# Mutating a nanobody against a Bermanella Hpt domain protein

The nanobody covers a helical surface of its target, an Hpt domain protein from Bermanella. Leucine, isoleucine and methionine form a nonpolar patch there, bordered by acidic side chains and by a stretch carrying histidine, lysine and asparagine. None of these binders has been made or assayed; both structures and outcomes are computed.

Target sequence: MSSIDQHQMSELKEIMEDDFQDLIDTYLRDTERKLSDIQQALDAGDSQKVGELAHSLKGASANICALPLSELCATLERQGKSNDLQSSPQILQSIQTEYQSVKTALNQL

Starting nanobody: QVQLQESGGGLVQAGGSLRLSCAASGNITKFYEMGWYRQAPGKEREFVAGILIIGTDYADSVKGRFTISRDNAKNTVYLQMNSLKPEDTAVYYCAADDFFKGAKYWGQGTQVTVSS

Here is the predicted structure of the unmutated complex.
């Protein structure tokens, strides 16, 4: 399964035009920070914050055509909304692993 | 700073329709997400619908009944709400996520009341 949907990426490049590289750079920087924020919220047991941060990362990842990462974030969002963080450390680990694949693919554009 | 102004709320009978508008003071085409949240009395604010750069997203409770759209020329996002139910009663907030500036903006909210 591709970490980046190439068909959607071509569409994104057309929409963003000259801003395309800035979108990618911003996504990478903000996702690094957001993953740290999610870890901190998880360590604090703050399920509402986990859900809010996961929702934000889900949308950002979908916007850069990283659909597998977006789906993992949707799972974490649901866990935060249901106040059930028992499996959340494992999901966050999967998110971090998938993010590394996304980062590699975005840097090869 | 982007300012968001909602309009279109009001009182409507169950089964009826309303169209909410959110006018933005700036260019909306580069927000990661613009959309709607709602908060009923005694409940937490919940996501309703959002427009992404590519595509839309909806809460399960509103799929098939609500449609989000935008008019880039007017910097406005709309929420068409059909088949309204009493449980849709809430204050509806417009929100915009400016990922480039790391900022999230909220409107003041508009009341939607659905009577049976």
């Amino acid at each position: 399964m591709s970490s980046i949907d190439q068909h959607q990426m071509s569409e994104l490049k057309e929409i963003m035009e000259d801003d395309f590289q800035d979108l990618i750079d911003t996504y990478l920087r903000d996702t690094e920070r957001k993953l740290s924020d999610i870890q901190q919220a998880l360590d604090a047991g703050d399920s509402q914050k986990v859900g809010e941060l996961a929702h934000s990362l889900k949308g950002a990842s979908a916007n850069i055509c990283a659909l597998p990462l977006s789906e993992l974030c949707a799972t974490l969002e649901r866990q935060g909304k249901s106040n059930d963080l028992q499996s959340s450390p494992q999901i966050l680990q999967s998110i971090q692993t998938e993010y590394q694949s996304v980062k590699t693919a975005l840097n090869q554009l | 700073q982007v300012q968001l102004q909602e309009s279109g709320g009001g009182l409507v009978q169950a089964g009826g329709s309303l169209r909410l508008s959110c006018a933005a003071s700036g260019n909306i085409t580069k927000f990661y997400e613009m959309g709607w949240y709602r908060q009923a009395p005694g409940k937490e604010r919940e996501f309703v619908a959002g427009i992404l750069i590519i595509g839309t997203d909806y809460a399960d409770s509103v799929k098939g009944r609500f449609t989000i759209s935008r008019d880039n020329a007017k910097n406005t996002v709309y929420l068409q709400m059909n088949s309204l139910k009493p449980e849709d009663t809430a204050v509806y907030y417009c929100a915009a996520d400016d990922f480039f500036k790391g900022a999230k903006y909220w409107g003041q909210g508009t009341q939607v009341t659905v009577s049976s």

Numbering runs sequentially along each chain and follows no antibody scheme. Every mutation is in the binder and is made on the template, the best design so far.

## Tyr32Ala

Q: How would binding shift if the binder took on Tyr32Ala?

A: It would probably strengthen, and this design becomes the template. In CDR1, Tyr32 rests against target Leu23 and Ala60. Alanine gives up that packing but keeps the backbone hydrogen bond to target Asn63. Binder Glu44 gains a hydrogen bond to target Gln48, and binder Ile53 reaches target Ile15, so removing the ring may let the nanobody settle better.

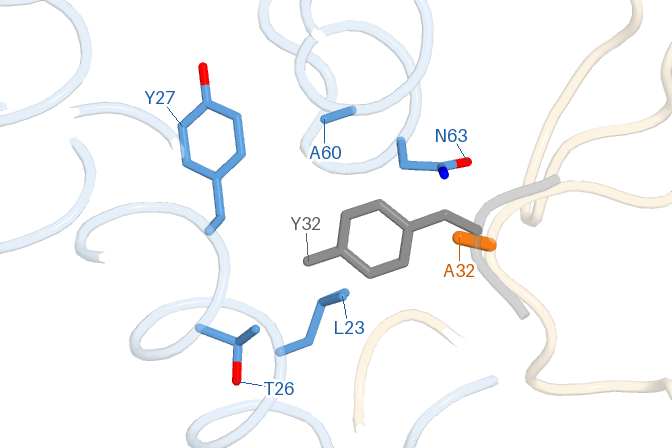
Tyr32Ala, with the old side chain gray, the new one orange, and target residues including Leu23, Ala60 and Asn63 blue. Only one of the repeated predictions is pictured each time, with dashes for its possible hydrogen bonds; some don't hold up in repeat predictions, and the text doesn't count them.

## Ile53Tyr

Q: Before Ile53Tyr goes on the order sheet, does it hurt binding?

A: No, it is predicted to help greatly, and it joins the template. This CDR2 position keeps its contacts with target Leu12, Met16, Leu23 and Asn63, including a backbone hydrogen bond to Asn63, but loses Ile15. The broad ring plausibly fills the nonpolar patch better, outweighing the loss of binder Lys30's contact with target Met16 and salt bridge to Asp19.

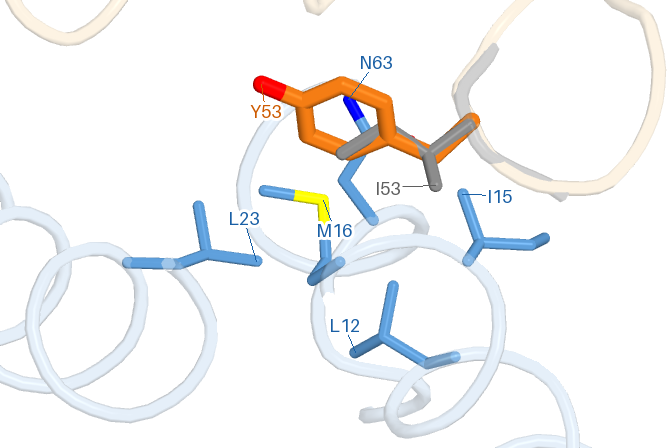
Ile53Tyr among target Leu12, Ile15, Met16, Leu23 and Asn63.

## Ala32Thr and Phe100Ala

Q: If Ala32Thr and Phe100Ala were made, would the binder be stronger or weaker?

A: Much weaker, by prediction. In the template, Phe100 of CDR3 covers target Met16, Asp22 and Leu23, while Ala32 bonds through its backbone to target Asn63. The variant cannot be placed reliably on the target. Lost nonpolar cover is a plausible cause, but threonine could also contribute.

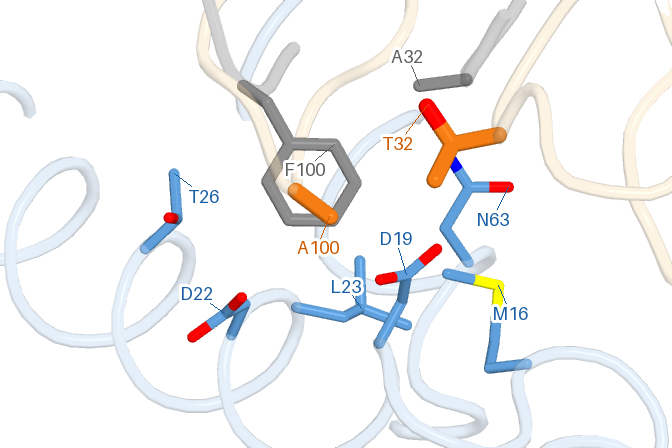
Phe100Ala and Ala32Thr with target Met16, Asp22, Leu23 and Asn63.

## Met34Ile and Phe100Leu

Q: Does the design with Met34Ile and Phe100Leu outperform the template?

A: Yes, it is predicted to bind better, and both mutations carry forward. Leu100 stays against target Asp22 and Leu23 and trades Met16 for Asp19, so a ring appears dispensable here. Binder position 34, in CDR1, makes no lasting target contact before or after. The binder's framework Tyr37 gains a hydrogen bond to target His55. Neither mutation can be credited alone.

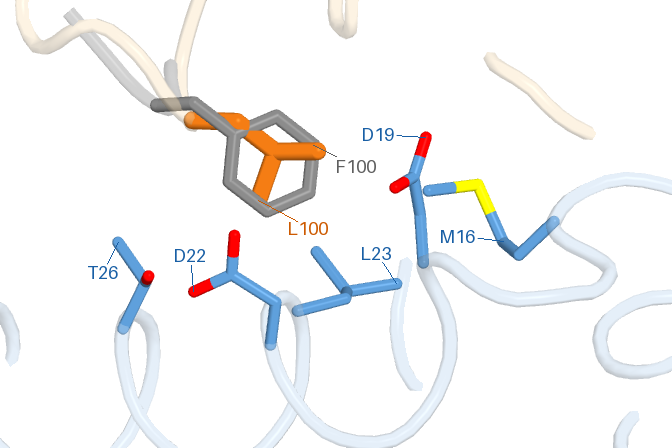
Phe100Leu beside target Met16, Asp19, Asp22 and Leu23.

## Phe99Arg

Q: Which direction does binding move with Phe99Arg?

A: Sharply downward, in the prediction. Phe99, in CDR3, lies against target Leu23, Thr26, Tyr27, Asp30 and Ala60. Arginine exchanges this packing for a salt bridge to Asp30 and brings its positive charge near target Lys34. An ion pair beside a like charge seems poor compensation for the ring.

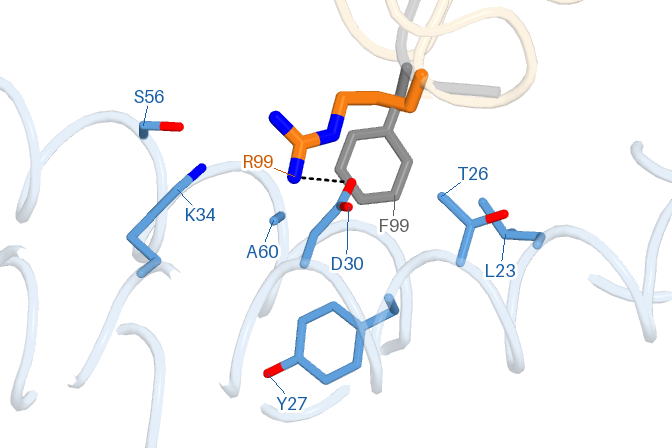
Phe99Arg with target Leu23, Tyr27, Asp30 and Lys34.

## Tyr53Phe and Phe99His

Q: How would binding shift with Tyr53Phe and Phe99His?

A: It would likely weaken a great deal. Phe53 retains only its packing against target Asn63, and the more polar His99 touches just target Gly59 and Ala60. Binder Ile54 also leaves target Glu11, Leu12 and Ile15. Both loops seem to slip off the nonpolar patch, though either mutation could be responsible.

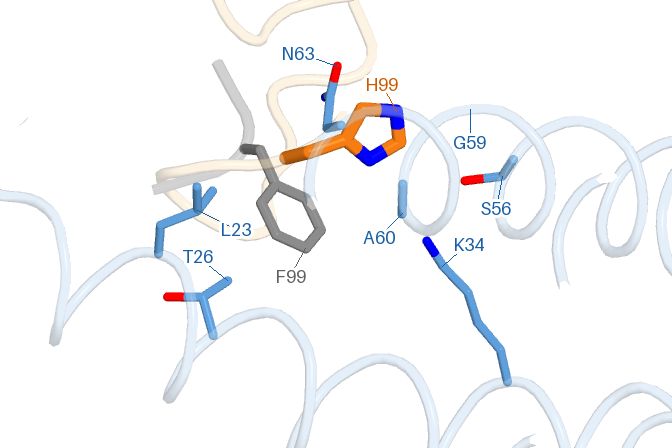
Phe99His with target Leu23, Thr26, Gly59 and Ala60.

## Ala32Asp and Asp57Glu

Q: Would ordering Ala32Asp together with Asp57Glu cost any binding?

A: Yes, predicted binding suffers badly. Asp32 keeps the backbone bond to target Asn63, but in CDR2 the salt bridge from Asp57 to target Lys58 dwindles to a glancing contact. Binder Ile54 loses target Ile15, and binder Phe99 loses target Ala60. The added charge, the longer acid or both may disturb the fit.

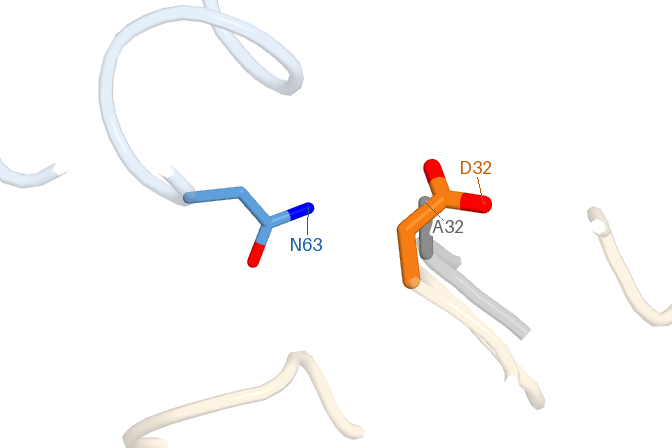
Ala32Asp next to target Asn63.

## Asp57Glu and Phe99Leu

Q: With Asp57Glu and Phe99Leu, would you call the binder stronger or weaker?

A: Far weaker, as modelled. This time Glu57 preserves the salt bridge to target Lys58, while Leu99 holds target Leu23 and Ala60 but loses Thr26, Tyr27 and Asp30. Binder Leu100 gains target Met16, and binder Ile54 loses target Ile15. The contacts point toward the missing ring without clearing glutamate.

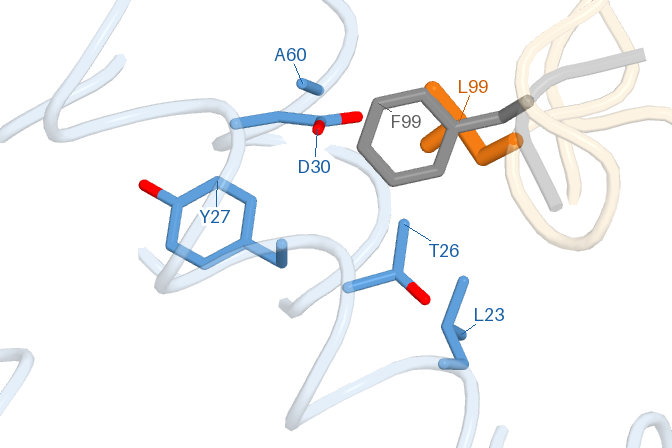
Phe99Leu with target Leu23, Thr26, Tyr27, Asp30 and Ala60.

## Tyr53Phe and Phe99Leu

Q: Is it fair to say that Tyr53Phe with Phe99Leu outperforms the template?

A: No, it is predicted to fall far short. Phe53 reproduces tyrosine's contacts, whereas Leu99 keeps only target Leu23, and binder Ile54 again loses target Ile15. Position 99 looks the likelier cause, but this pair cannot show what tyrosine's hydroxyl is worth.

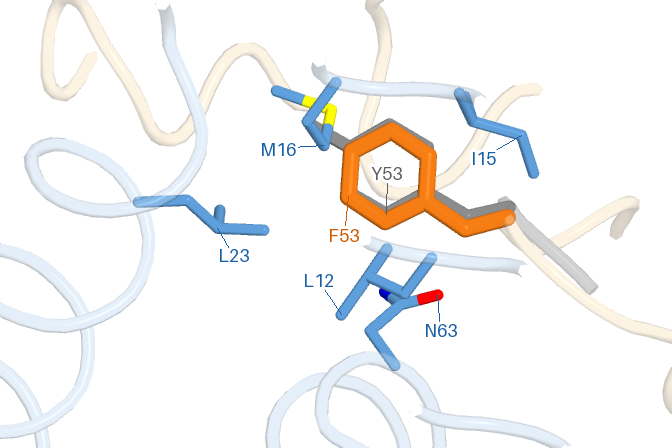
Tyr53Phe among target Leu12, Met16, Leu23 and Asn63.

## Tyr53Arg and Ile54Val

Q: Which way does binding move with Tyr53Arg and Ile54Val?

A: Computed binding drops steeply. Arg53 hydrogen-bonds to target Asn63 and still touches Leu12, but abandons Met16 and Leu23. Its CDR2 neighbour Val54 meets target Leu67 in place of Gln8, Glu11, Leu12 and Ile15. Binder Ala32 and Tyr37 lose their hydrogen bonds to the target too. New polar contacts apparently cannot replace the nonpolar fit of this pair.

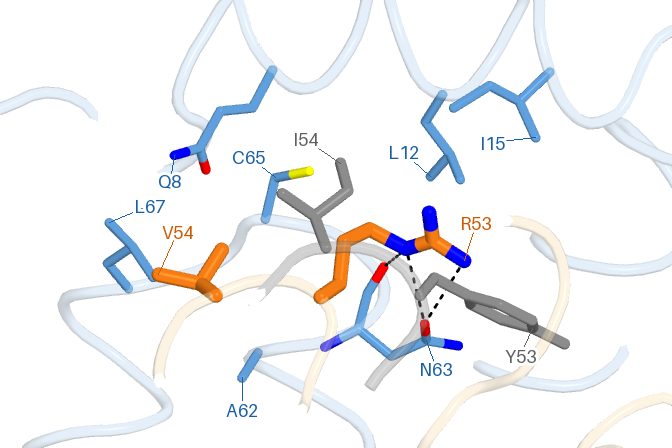
Tyr53Arg and Ile54Val with target Gln8, Leu12, Ile15, Asn63 and Leu67.

## Leu52Gln and Phe99Val

Q: How would binding respond to Leu52Gln and Phe99Val?

A: It would probably weaken severely. In CDR2, Leu52 only grazes target Gly59, Ala62 and Asn63, and glutamine settles against Asn63. Val99 merely brushes target Leu23 and Thr26, and binder Ile54 loses target Ile15. Valine is presumably too short to replace the ring, although its effect is not isolated.

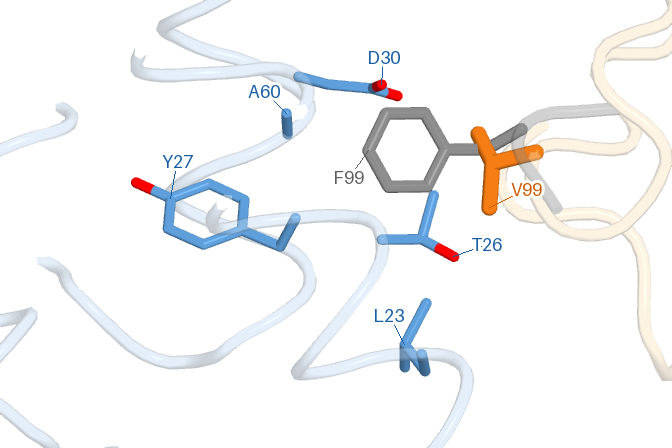
Phe99Val with target Leu23, Thr26 and Tyr27.

## Tyr53Ser

Q: Before Tyr53Ser is ordered, should we expect it to hurt?

A: Yes, a large loss of binding is expected. Tyr53 spans target Leu12, Met16, Leu23 and Asn63, and with serine no dependable arrangement of the complex emerges. A small polar side chain probably leaves that patch uncovered, which suggests that position 53 is an anchor.

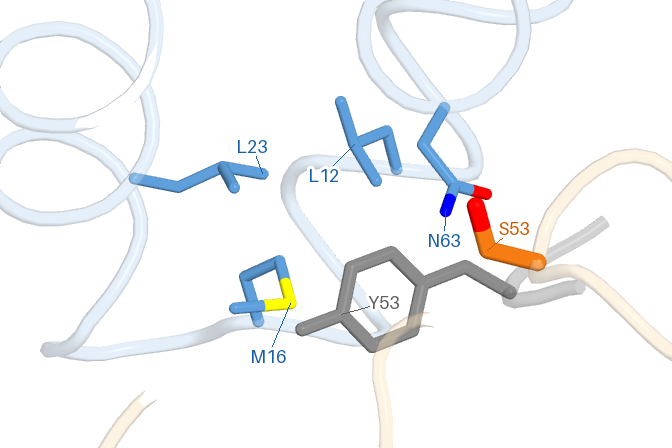
Tyr53Ser, laid onto the template's pose, with target Leu12, Met16, Leu23 and Asn63.

## Phe99Ala

Q: Would Phe99Ala make a stronger or weaker binder?

A: Weaker, according to the prediction. Of the ring's broad footprint, alanine retains only a faint touch on target Thr26. Its methyl group likely cannot reach far enough to cover target Leu23 and Tyr27.

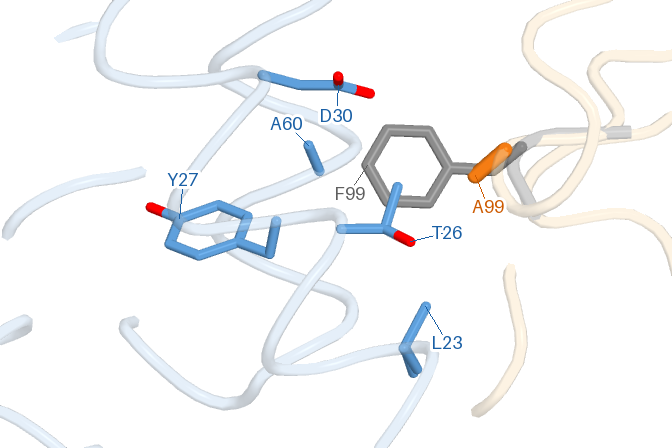
Phe99Ala facing target Leu23, Thr26 and Tyr27.

## Asp57Ser

Q: Does the Asp57Ser design outperform the template?

A: No, its modelled binding is weaker. Serine loses the salt bridge to target Lys58 and finds no stable replacement, while binder Phe99 loses target Ala60. This single mutation suggests that the charge pair contributes to binding.

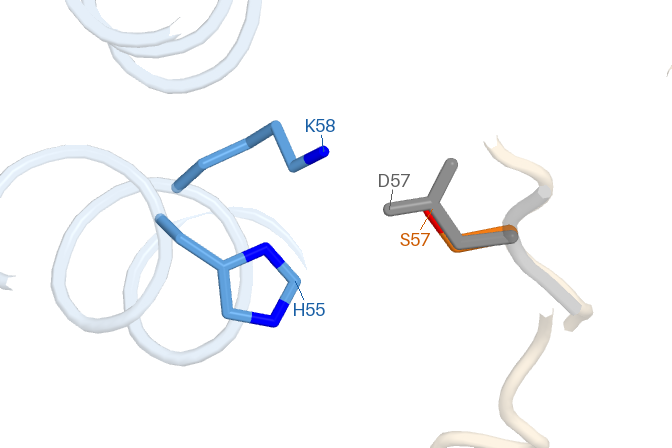
Asp57Ser near target His55 and Lys58.

## Phe99Leu

Q: Which direction does binding take with Phe99Leu alone?

A: Far downward, by prediction. Leucine keeps only target Thr26 among the ring's partners, and binder Glu44 comes near the like charge of target Glu52. Being nonpolar is evidently not enough here, and this mutation could by itself account for both earlier losses involving it.

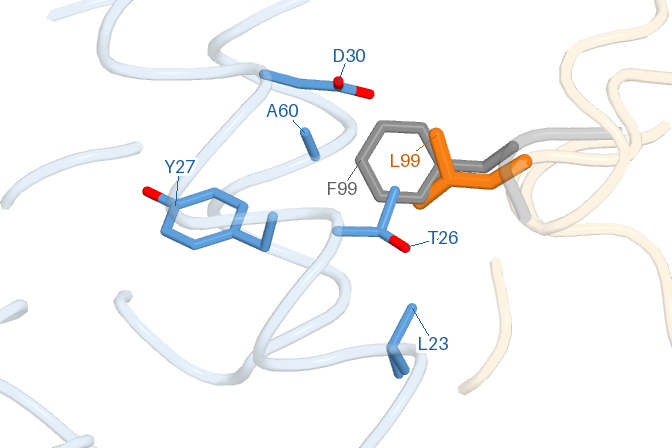
Phe99Leu beside target Leu23, Thr26, Tyr27 and Asp30.

## Leu52Asn and Asp57Gly

Q: How would binding shift if the binder took on Leu52Asn and Asp57Gly?

A: It would likely weaken greatly. Glycine removes the acid that pairs with target Lys58 and may loosen CDR2, while asparagine replaces a leucine that skims target Gly59, Ala62 and Asn63. The variant's placement is too uncertain for new contacts to explain the loss.

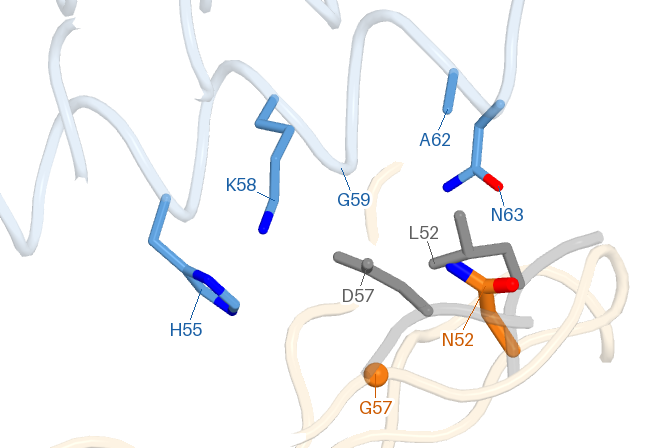
Leu52Asn and Asp57Gly with target Lys58, Gly59, Ala62 and Asn63.

## Phe99Pro

Q: Before Phe99Pro goes on the order sheet, does it hurt binding?

A: Yes, computed binding declines. Proline makes only marginal contact with target Leu23, Thr26 and Asp30, and binder Tyr37 loses its hydrogen bond to target His55. Lost ring packing fits every substitution at position 99, but the contacts do not explain why proline and alanine cost less than leucine.

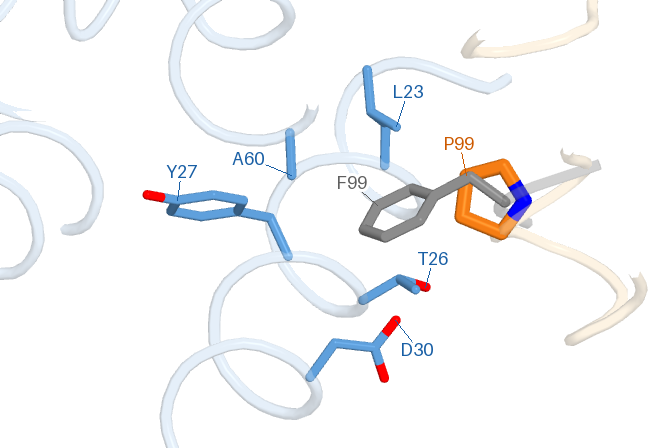
Phe99Pro with target Leu23, Thr26 and Asp30.

## Tyr32Ala, Met34Ile, Ile53Tyr and Phe100Leu together

The best design carries these four mutations. It is predicted to bind far better than the starting nanobody, and its interface is modelled with confidence.

Final sequence: QVQLQESGGGLVQAGGSLRLSCAASGNITKFAEIGWYRQAPGKEREFVAGILYIGTDYADSVKGRFTISRDNAKNTVYLQMNSLKPEDTAVYYCAADDFLKGAKYWGQGTQVTVSS

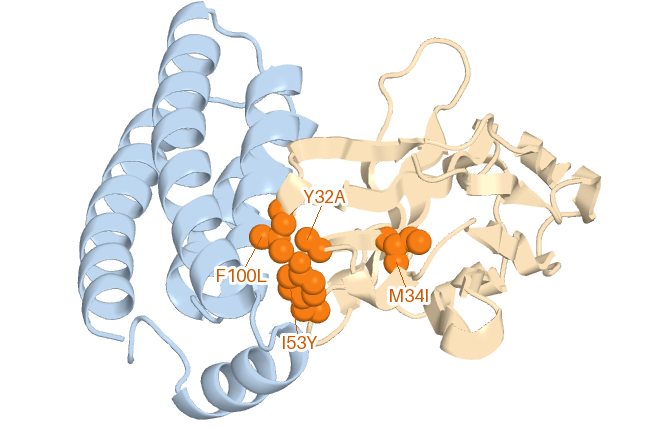
The final complex, with the target pale blue, the binder pale orange and the side chains that differ from the start as orange spheres.

## What this target wants from a binder

The predictions favor two aromatic anchors on the binder: Tyr53 over target Leu12, Met16 and Leu23, and Phe99 against target Leu23, Thr26, Tyr27, Asp30 and Ala60. They also favor a small alanine at binder position 32 and an aspartate at 57 facing target Lys58. Binder Ile54 and Leu100 extend the packing with aliphatic side chains, though leucine's benefit appears only alongside Ile34. The backbones of binder residues 32 and 53 hydrogen-bond to target Asn63, while binder Glu33, Tyr37 and Phe47 engage target His55.

The same predictions argue against replacing Phe99, even to gain a salt bridge, against a small polar residue at 53, and against removing the charge at 57. Threonine or aspartate at 32, arginine at 53, glutamate at 57 and alanine at 100 also warrant caution, though each is seen only in a pair of mutations.